# Nanobody variants against the addiction module toxin RelE

The target was the addiction module toxin RelE.

Target sequence: MFKIKFKESVAKDLKKISKVEISKILTKIETDLPTKAEILPNLKGEFLGLKKYRIGDYRVIFCLLDETTILITRIGHRGSVYKVK

Starting nanobody, numbered sequentially along the chain: QVQLQESGGGLVQAGGSLRLSCAASGRTFRDSAMGWFRQAPGKEREFVATISWTGGSTYYTDSVKGRFTISRDNAKNTVYLQMNSLKPDDTAVYYCAAGGPGFEPQYNELFYKYWGQGTQVTVSS

In silico complex, binder last:
């Protein structure tokens, strides 16, 4: 079973999202993401080493820290999640 | 469906002790981090303590370190908060919260999906 860590900045990301959508996103992270994390394609360029997981109009940006740990680095709307801050 | 139920709140004199319990039903939380949060009148709800699913890692807000202890009994599906050396500033409604399976402990309440109804703790001088 994967451990799921969230980068501290993700709290800021979630504040921009409605509670209903946060619940949906977190549920998908706990139930679906672990089965797909290793096979999802890597991102390119400045996001090298990271992967994305699509939930409707939202994206979860993550990496595999090790064989048993997923680190979530960003959560956001598809139109804004790739903007570095 | 998951339900969390806090108990053990009440009125206590400053310097006294209380133990809060949080019983979960509907499924086990053996693979979920658990936390305690509190909300004093007129203030935002704040983090108090969190514990990893194994019980191997515990974290506390600074104002309760050395006085409060979070623990868990996975066989009973229960999390505890032992509160010693209580102060009037500890007066608040205390909430138990649970994260999703596999989630590491988190300080921010937005990561916790499941919440109890709260139990009142009142510390008088």
């Amino acid at each position: 079973m994967f451990k799921i860590k969230f980068k501290e900045s993700v709290a800021k990301d979630l504040k921009k999202i409605s509670k209903v959508e946060i619940s949906k996103i977190l549920t998908k992270i706990e139930t679906d993401l672990p089965t797909k994390a290793e096979i999802l394609p890597n991102l390119k360029g400045e996001f090298l080493g990271l992967k994305k997981y699509r939930i409707g109009d939202y994206r979860v940006i993550f990496c595999l820290l090790d064989e048993t740990t997923i680190l979530i680095t960003r959560i956001g709307h598809r139109g804004s999640v790739y903007k570095v801050k | 469906q998951v339900q969390l139920q806090e108990s053990g709140g009440g009125l206590v004199q400053a310097g006294g002790s209380l133990r809060l319990s949080c019983a979960a039903s509907g499924r086990t939380f053996r693979d979920s981090a658990m936390g305690w949060f509190r909300q004093a009148p007129g203030k935002e709800r704040e983090f108090v303590a969190t514990i990893s699913w194994t019980g191997g890692s515990t974290y506390y807000t600074d104002s309760v370190k050395g006085r409060f202890t979070i623990s868990r009994d996975n066989a009973k599906n229960t999390v505890y908060l032992q509160m010693n050396s209580l102060k009037p500033d500890d007066t608040a409604v205390y909430y138990c919260a649970a994260g999703g399976p596999g989630f590491e402990p988190q300080y921010n309440e937005l990561f916790y999906k499941y919440w109890g109804q709260g139990t009142q703790v009142t510390v008088s001088s």

All structures and binding effects described here were computed, and none was measured.

## 1. D31W

D31, in the nanobody's CDR1, only grazed target M1. Replacing it with tryptophan sent computed binding far below that of the starting design, which remained the reference. W31 did rest against M1, so the closer contact brought no net benefit, and the contacts did not explain the loss.

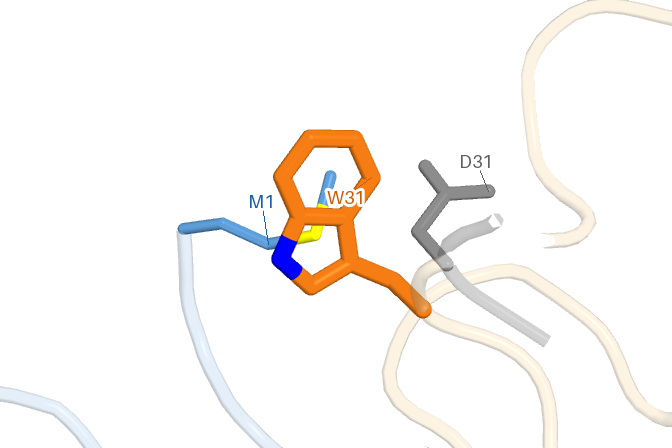
D31W beside target M1, with the old side chain in gray, the new one in orange and the target in blue. The close-ups each come from a single predicted structure, whose polar contacts are dashed; only those that persist from model to model count as bonds in the text.

## 2. F103Q

In CDR3, F103 lay across target I4, F6, L26, I29 and E30, a mostly hydrophobic patch. With glutamine there, computed binding was about the same, and the reference was kept. Q103 touched only target F6, while binder Y114 gained a hydrogen bond to target E30. That bond may have offset the lost packing.

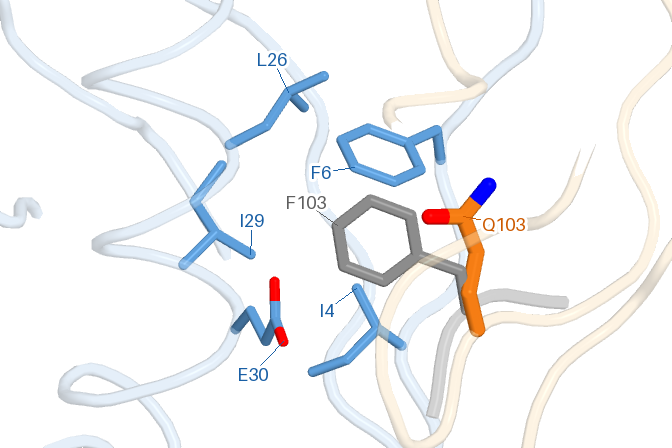
F103Q among target I4, F6, L26, I29 and E30.

## 3. R27I+L110H

R27 in CDR1 had no consistent contact with the target, whereas L110 in CDR3 leaned on the target's helical residues L14 and K15. The pair of changes was computed to be strongly unfavorable. The mutant could not be placed reliably on the target. A polar histidine may have suited L14 poorly, but its effect could not be separated from that of R27I.

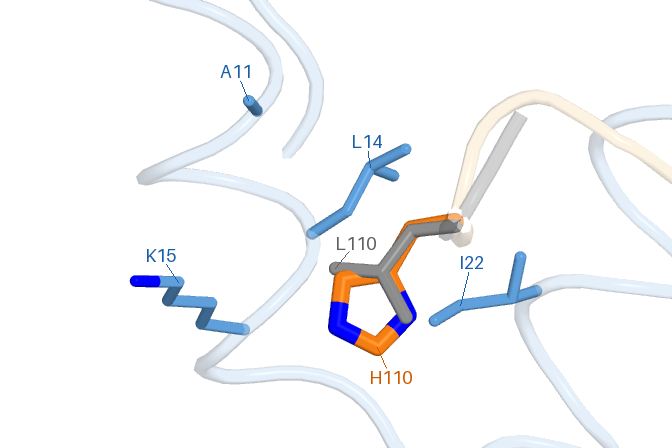
L110H with target A11, L14, K15 and I22.

## 4. D31R+N108S

D31 lay at the edge of target M1, and N108 in CDR3 sat against target A11. Computed binding went up, and this mutant became the reference. R31 packed against M1, while the smaller S108 only brushed A11. Tryptophan had also reached M1 and fared badly, so that contact alone was an unlikely explanation. Arginine's flexibility or charge may have helped, as may the serine, since neither change was tried alone.

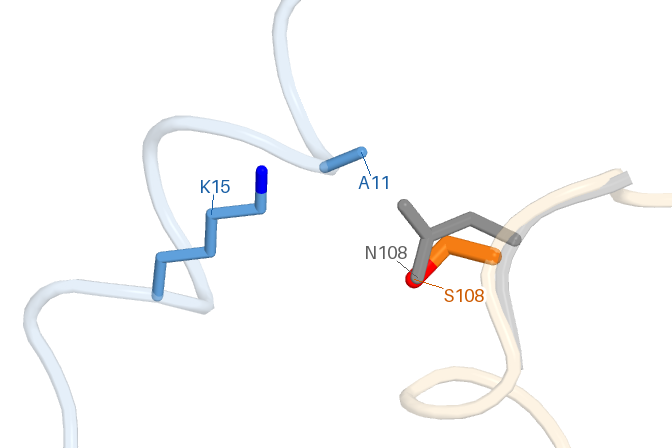
N108S near target A11 and K15.

## 5. F111W

F111 in CDR3 nestled among target F6, V10, A11 and L14. Computed binding went down steeply with tryptophan in its place. No dependable bound structure emerged, so there were no new contacts to inspect. The indole was plausibly too large, or the wrong shape, for a hydrophobic site that accommodated a phenyl ring.

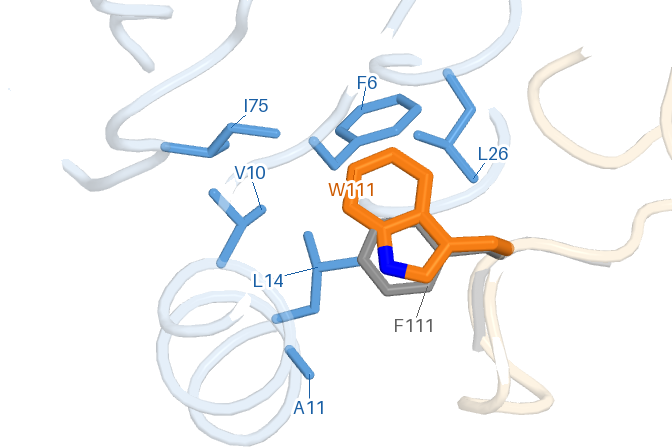
F111W laid onto the earlier design's pose, with target F6, V10, A11, L14, L26 and I75.

## 6. P101F+F103Y

P101 in CDR3 touched target E30, and F103 covered target I4, F6, L26, I29 and E30. Together, these changes were computed to be highly unfavorable. F101 still touched E30 and hydrogen-bonded to it through its backbone. Y103 formed a hydrogen bond to the backbone of L26 and kept the old contacts except I29. Losing proline's rigidity, or bringing a hydroxyl into a nonpolar patch, may have cost more than the new bonds returned.

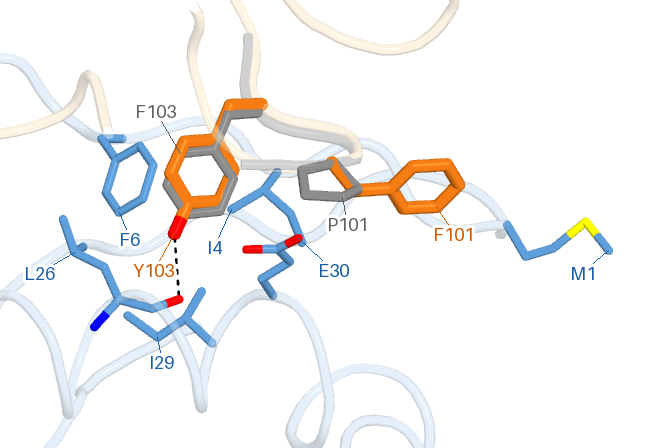
P101F+F103Y with target M1, I4, F6, L26, I29 and E30.

## 7. L110F

L110, resting on target L14 and K15, was exchanged for phenylalanine. Computed binding went down. F110 met the same two residues, so the larger side chain found no additional partner. The contacts gave no clear cause, although a flat ring may have fitted this helix surface less well than a branched aliphatic chain.

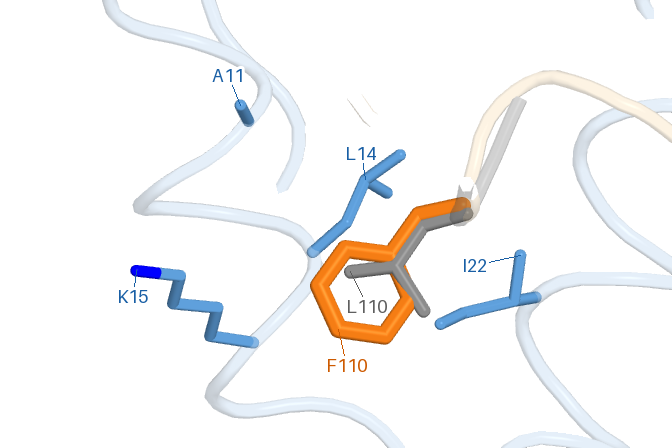
L110F beside target A11, L14, K15 and I22.

## 8. E104L

E104 in CDR3 ran along a target strand, making a backbone-to-backbone hydrogen bond with I4 and touching I4 and K5. Leucine was computed to be unfavorable here. L104 preserved the backbone bond and lay against target K3 and K5. With two lysines so close, the likely cost was the removal of a complementary negative charge.

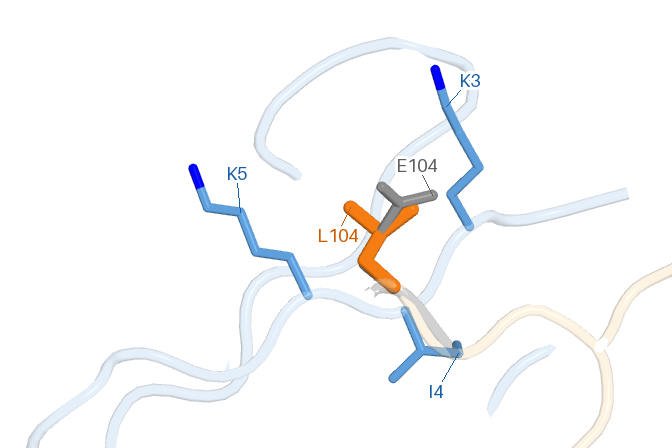
E104L alongside target K3, I4 and K5.

## 9. G100S+F111W

G100 in CDR3 made only glancing contact with target E30, while F111 occupied the site formed by target F6, V10, A11 and L14. Computed binding went down sharply. S100 touched and hydrogen-bonded to E30, and binder R31 gained a hydrogen bond to the backbone of target F2. W111 retained the phenylalanine's partners, but neighboring L110 lost its hold on target L14 and K15. Given its result alone, tryptophan was the probable cause, perhaps by levering L110 off the helix.

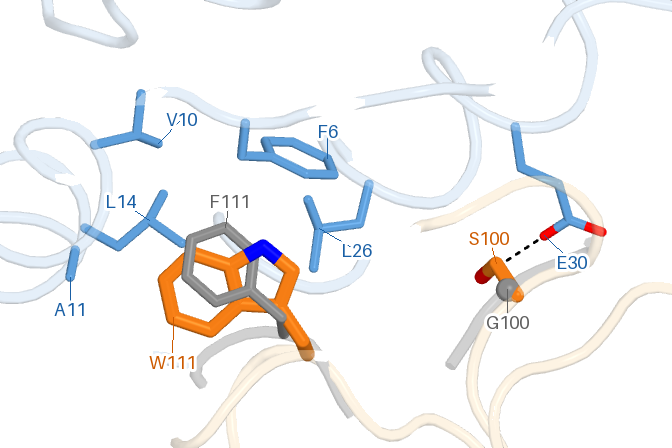
G100S+F111W with target F6, V10, A11, L14, L26 and E30.

## 10. F103G

This change removed the side chain with which F103 spanned target I4, F6, L26, I29 and E30. It was computed to be very unfavorable, and the binding arrangement became uncertain. Since glutamine had been tolerated, the ring itself did not appear essential. The position probably needed a side chain of some size, either to cover target F6 or to spare the loop glycine's flexibility.

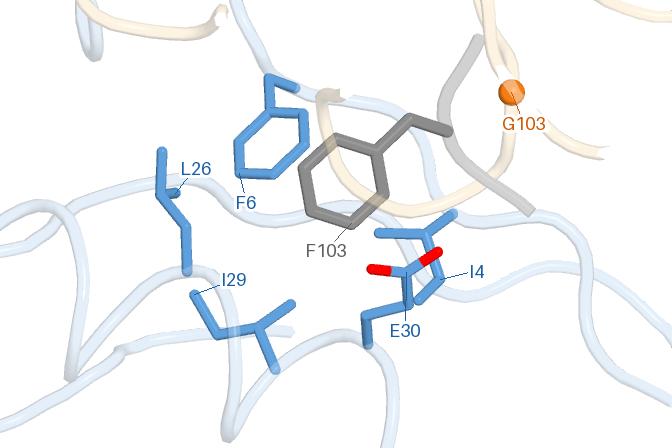
F103G facing target I4, F6, L26, I29 and E30.

## 11. G100P

G100, which scarcely reached target E30, was replaced by proline. Computed binding went up, and G100P joined D31R+N108S in the reference. P100 settled against E30. Elsewhere on the binder, R31 gained a hydrogen bond to the backbone of target F2, and W53 in CDR2 came into contact with target K3. Proline restricts the backbone, so it may have held CDR3 in a shape that also seated the other loops better.

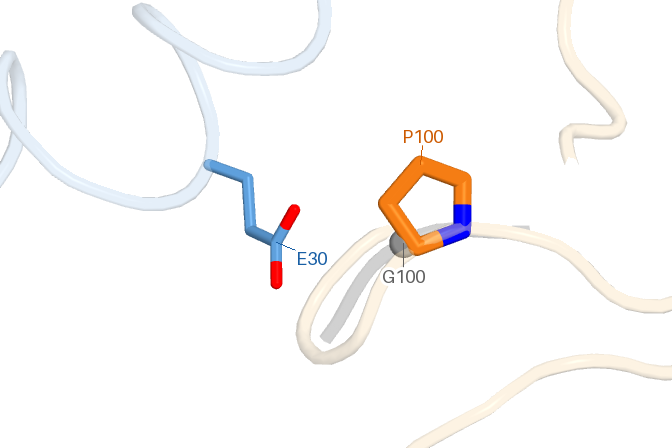
G100P next to target E30.

## 12. M34V+T54S

Neither M34 in CDR1 nor T54 in CDR2 had a lasting contact with the target. Computed binding was essentially unchanged, and the changes were not carried forward. V34 and S54 likewise stayed off the target. Binder W53 lost its contact with target K3, which suggested that this contact contributed little.

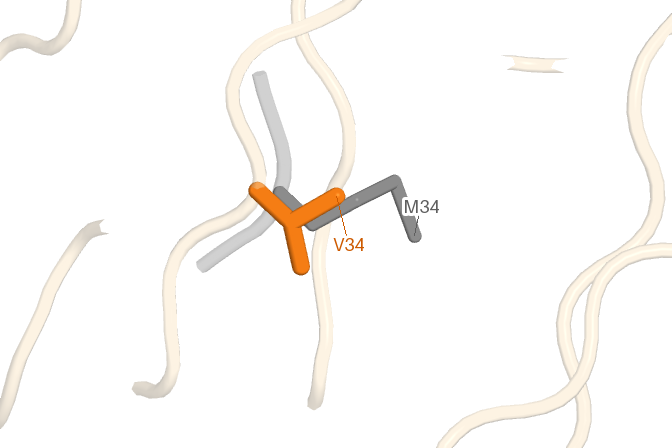
M34V, with no target residue close enough to be drawn.

## 13. L110I+F111L

L110 lay on target L14 and K15, and F111 on target F6, V10, A11 and L14. The double change was computed to be unfavorable. I110 added target A11 and I22 to the leucine's partners, and binder E104 picked up packing against target I4. L111 kept target F6 and L14 and reached L26, but gave up V10 and A11. Leucine may have filled the phenylalanine's site less completely, though the isoleucine could also have been responsible.

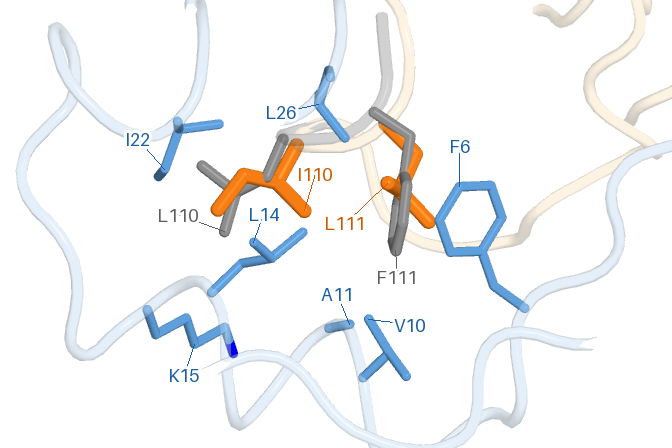
L110I+F111L among target F6, V10, A11, L14, K15, I22 and L26.

## 14. G99L

G99, near the start of CDR3, made no persistent contact with the target. Leucine at this position was computed to be favorable, and the mutant became the reference. L99 did not engage the target either, so the contacts left the gain unexplained. An indirect effect was possible, with leucine limiting the loop's motion or supporting it from within the nanobody.

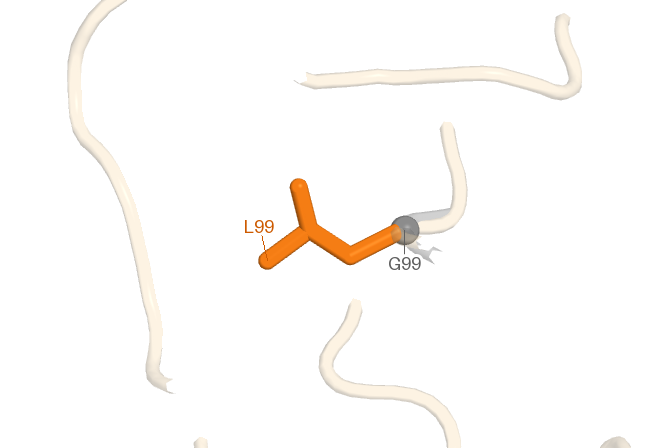
G99L, with no target residue near enough to appear.

## 15. E104D

In this reference, E104 touched target K3 and K5, formed a salt bridge with K3 and shared a backbone hydrogen bond with target I4. Shortening it to aspartate left computed binding roughly level, and glutamate was retained. D104 kept only the backbone bond. Set beside the loss with leucine, this suggested that a negative charge near the lysines mattered more than a particular salt bridge or side-chain packing.

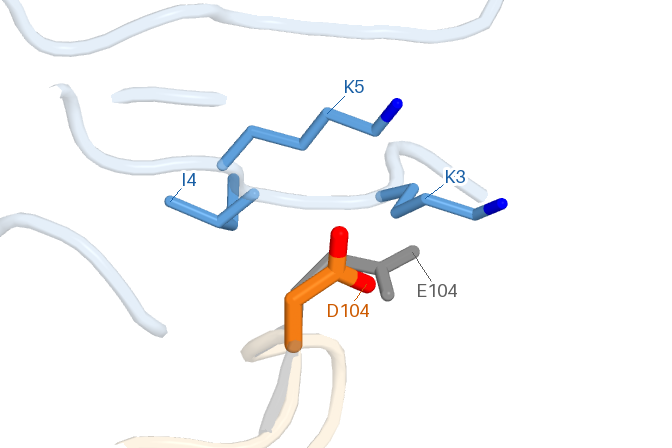
E104D beside target K3, I4 and K5.

## 16. F111K

Lysine replaced the ring with which F111 contacted target F6, V10, A11 and L14. Computed binding went down by a wide margin, and the mutant had no well-defined position on the target. Burying a charge among these nonpolar residues was probably costly, on top of the loss of the ring's packing.

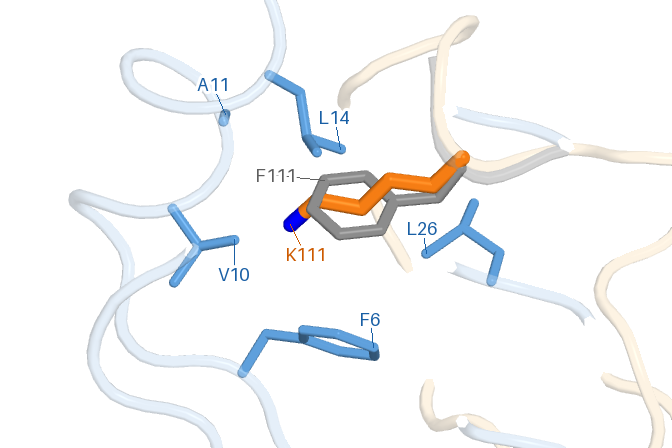
F111K laid onto the earlier design's pose, with target F6, V10, A11, L14 and L26.

## The resulting design

The best design was mutant 14, carrying D31R+G99L+G100P+N108S. Its computed binding was far above that of the starting nanobody, and its interface was predicted with confidence.

Final sequence: QVQLQESGGGLVQAGGSLRLSCAASGRTFRRSAMGWFRQAPGKEREFVATISWTGGSTYYTDSVKGRFTISRDNAKNTVYLQMNSLKPDDTAVYYCAALPPGFEPQYSELFYKYWGQGTQVTVSS

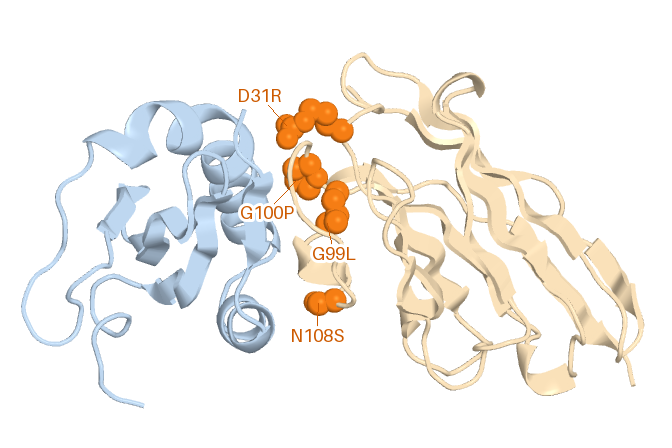
The whole final complex, with the target in pale blue, the binder in pale orange and the side chains that differ from the start as orange spheres.

## What the predictions favored

The predictions favored a CDR3 that paired with the target's strand while covering the hydrophobic faces of its helices. Binder G102 and E104 made backbone hydrogen bonds with target I4, and F103, Q106 and F111 gathered around target F6. Phenylalanine was the best residue tried at 111, and leucine the best at 110, against target L14 and K15. Position 103 accepted phenylalanine or glutamine.

Around this core, the predictions favored an acidic residue at binder position 104, near target K3 and K5. Target E30 was met by binder P100 and P101 and by a salt bridge from K113, a position that was never varied. Replacing the glycines at binder positions 99 and 100 with leucine and proline raised computed binding in separate steps, possibly by steadying the loop. Binder R31, against target M1 and F2, was favorable in combination with S108.

The predictions argued against tryptophan at binder position 31 or 111, lysine at 111, glycine at 103, leucine at 104 and phenylalanine at 110. R27I+L110H, P101F+F103Y and L110I+F111L were disfavored as pairs. Added contacts and hydrogen bonds often accompanied lower computed binding, and the mutants that improved all left the existing hydrophobic core intact.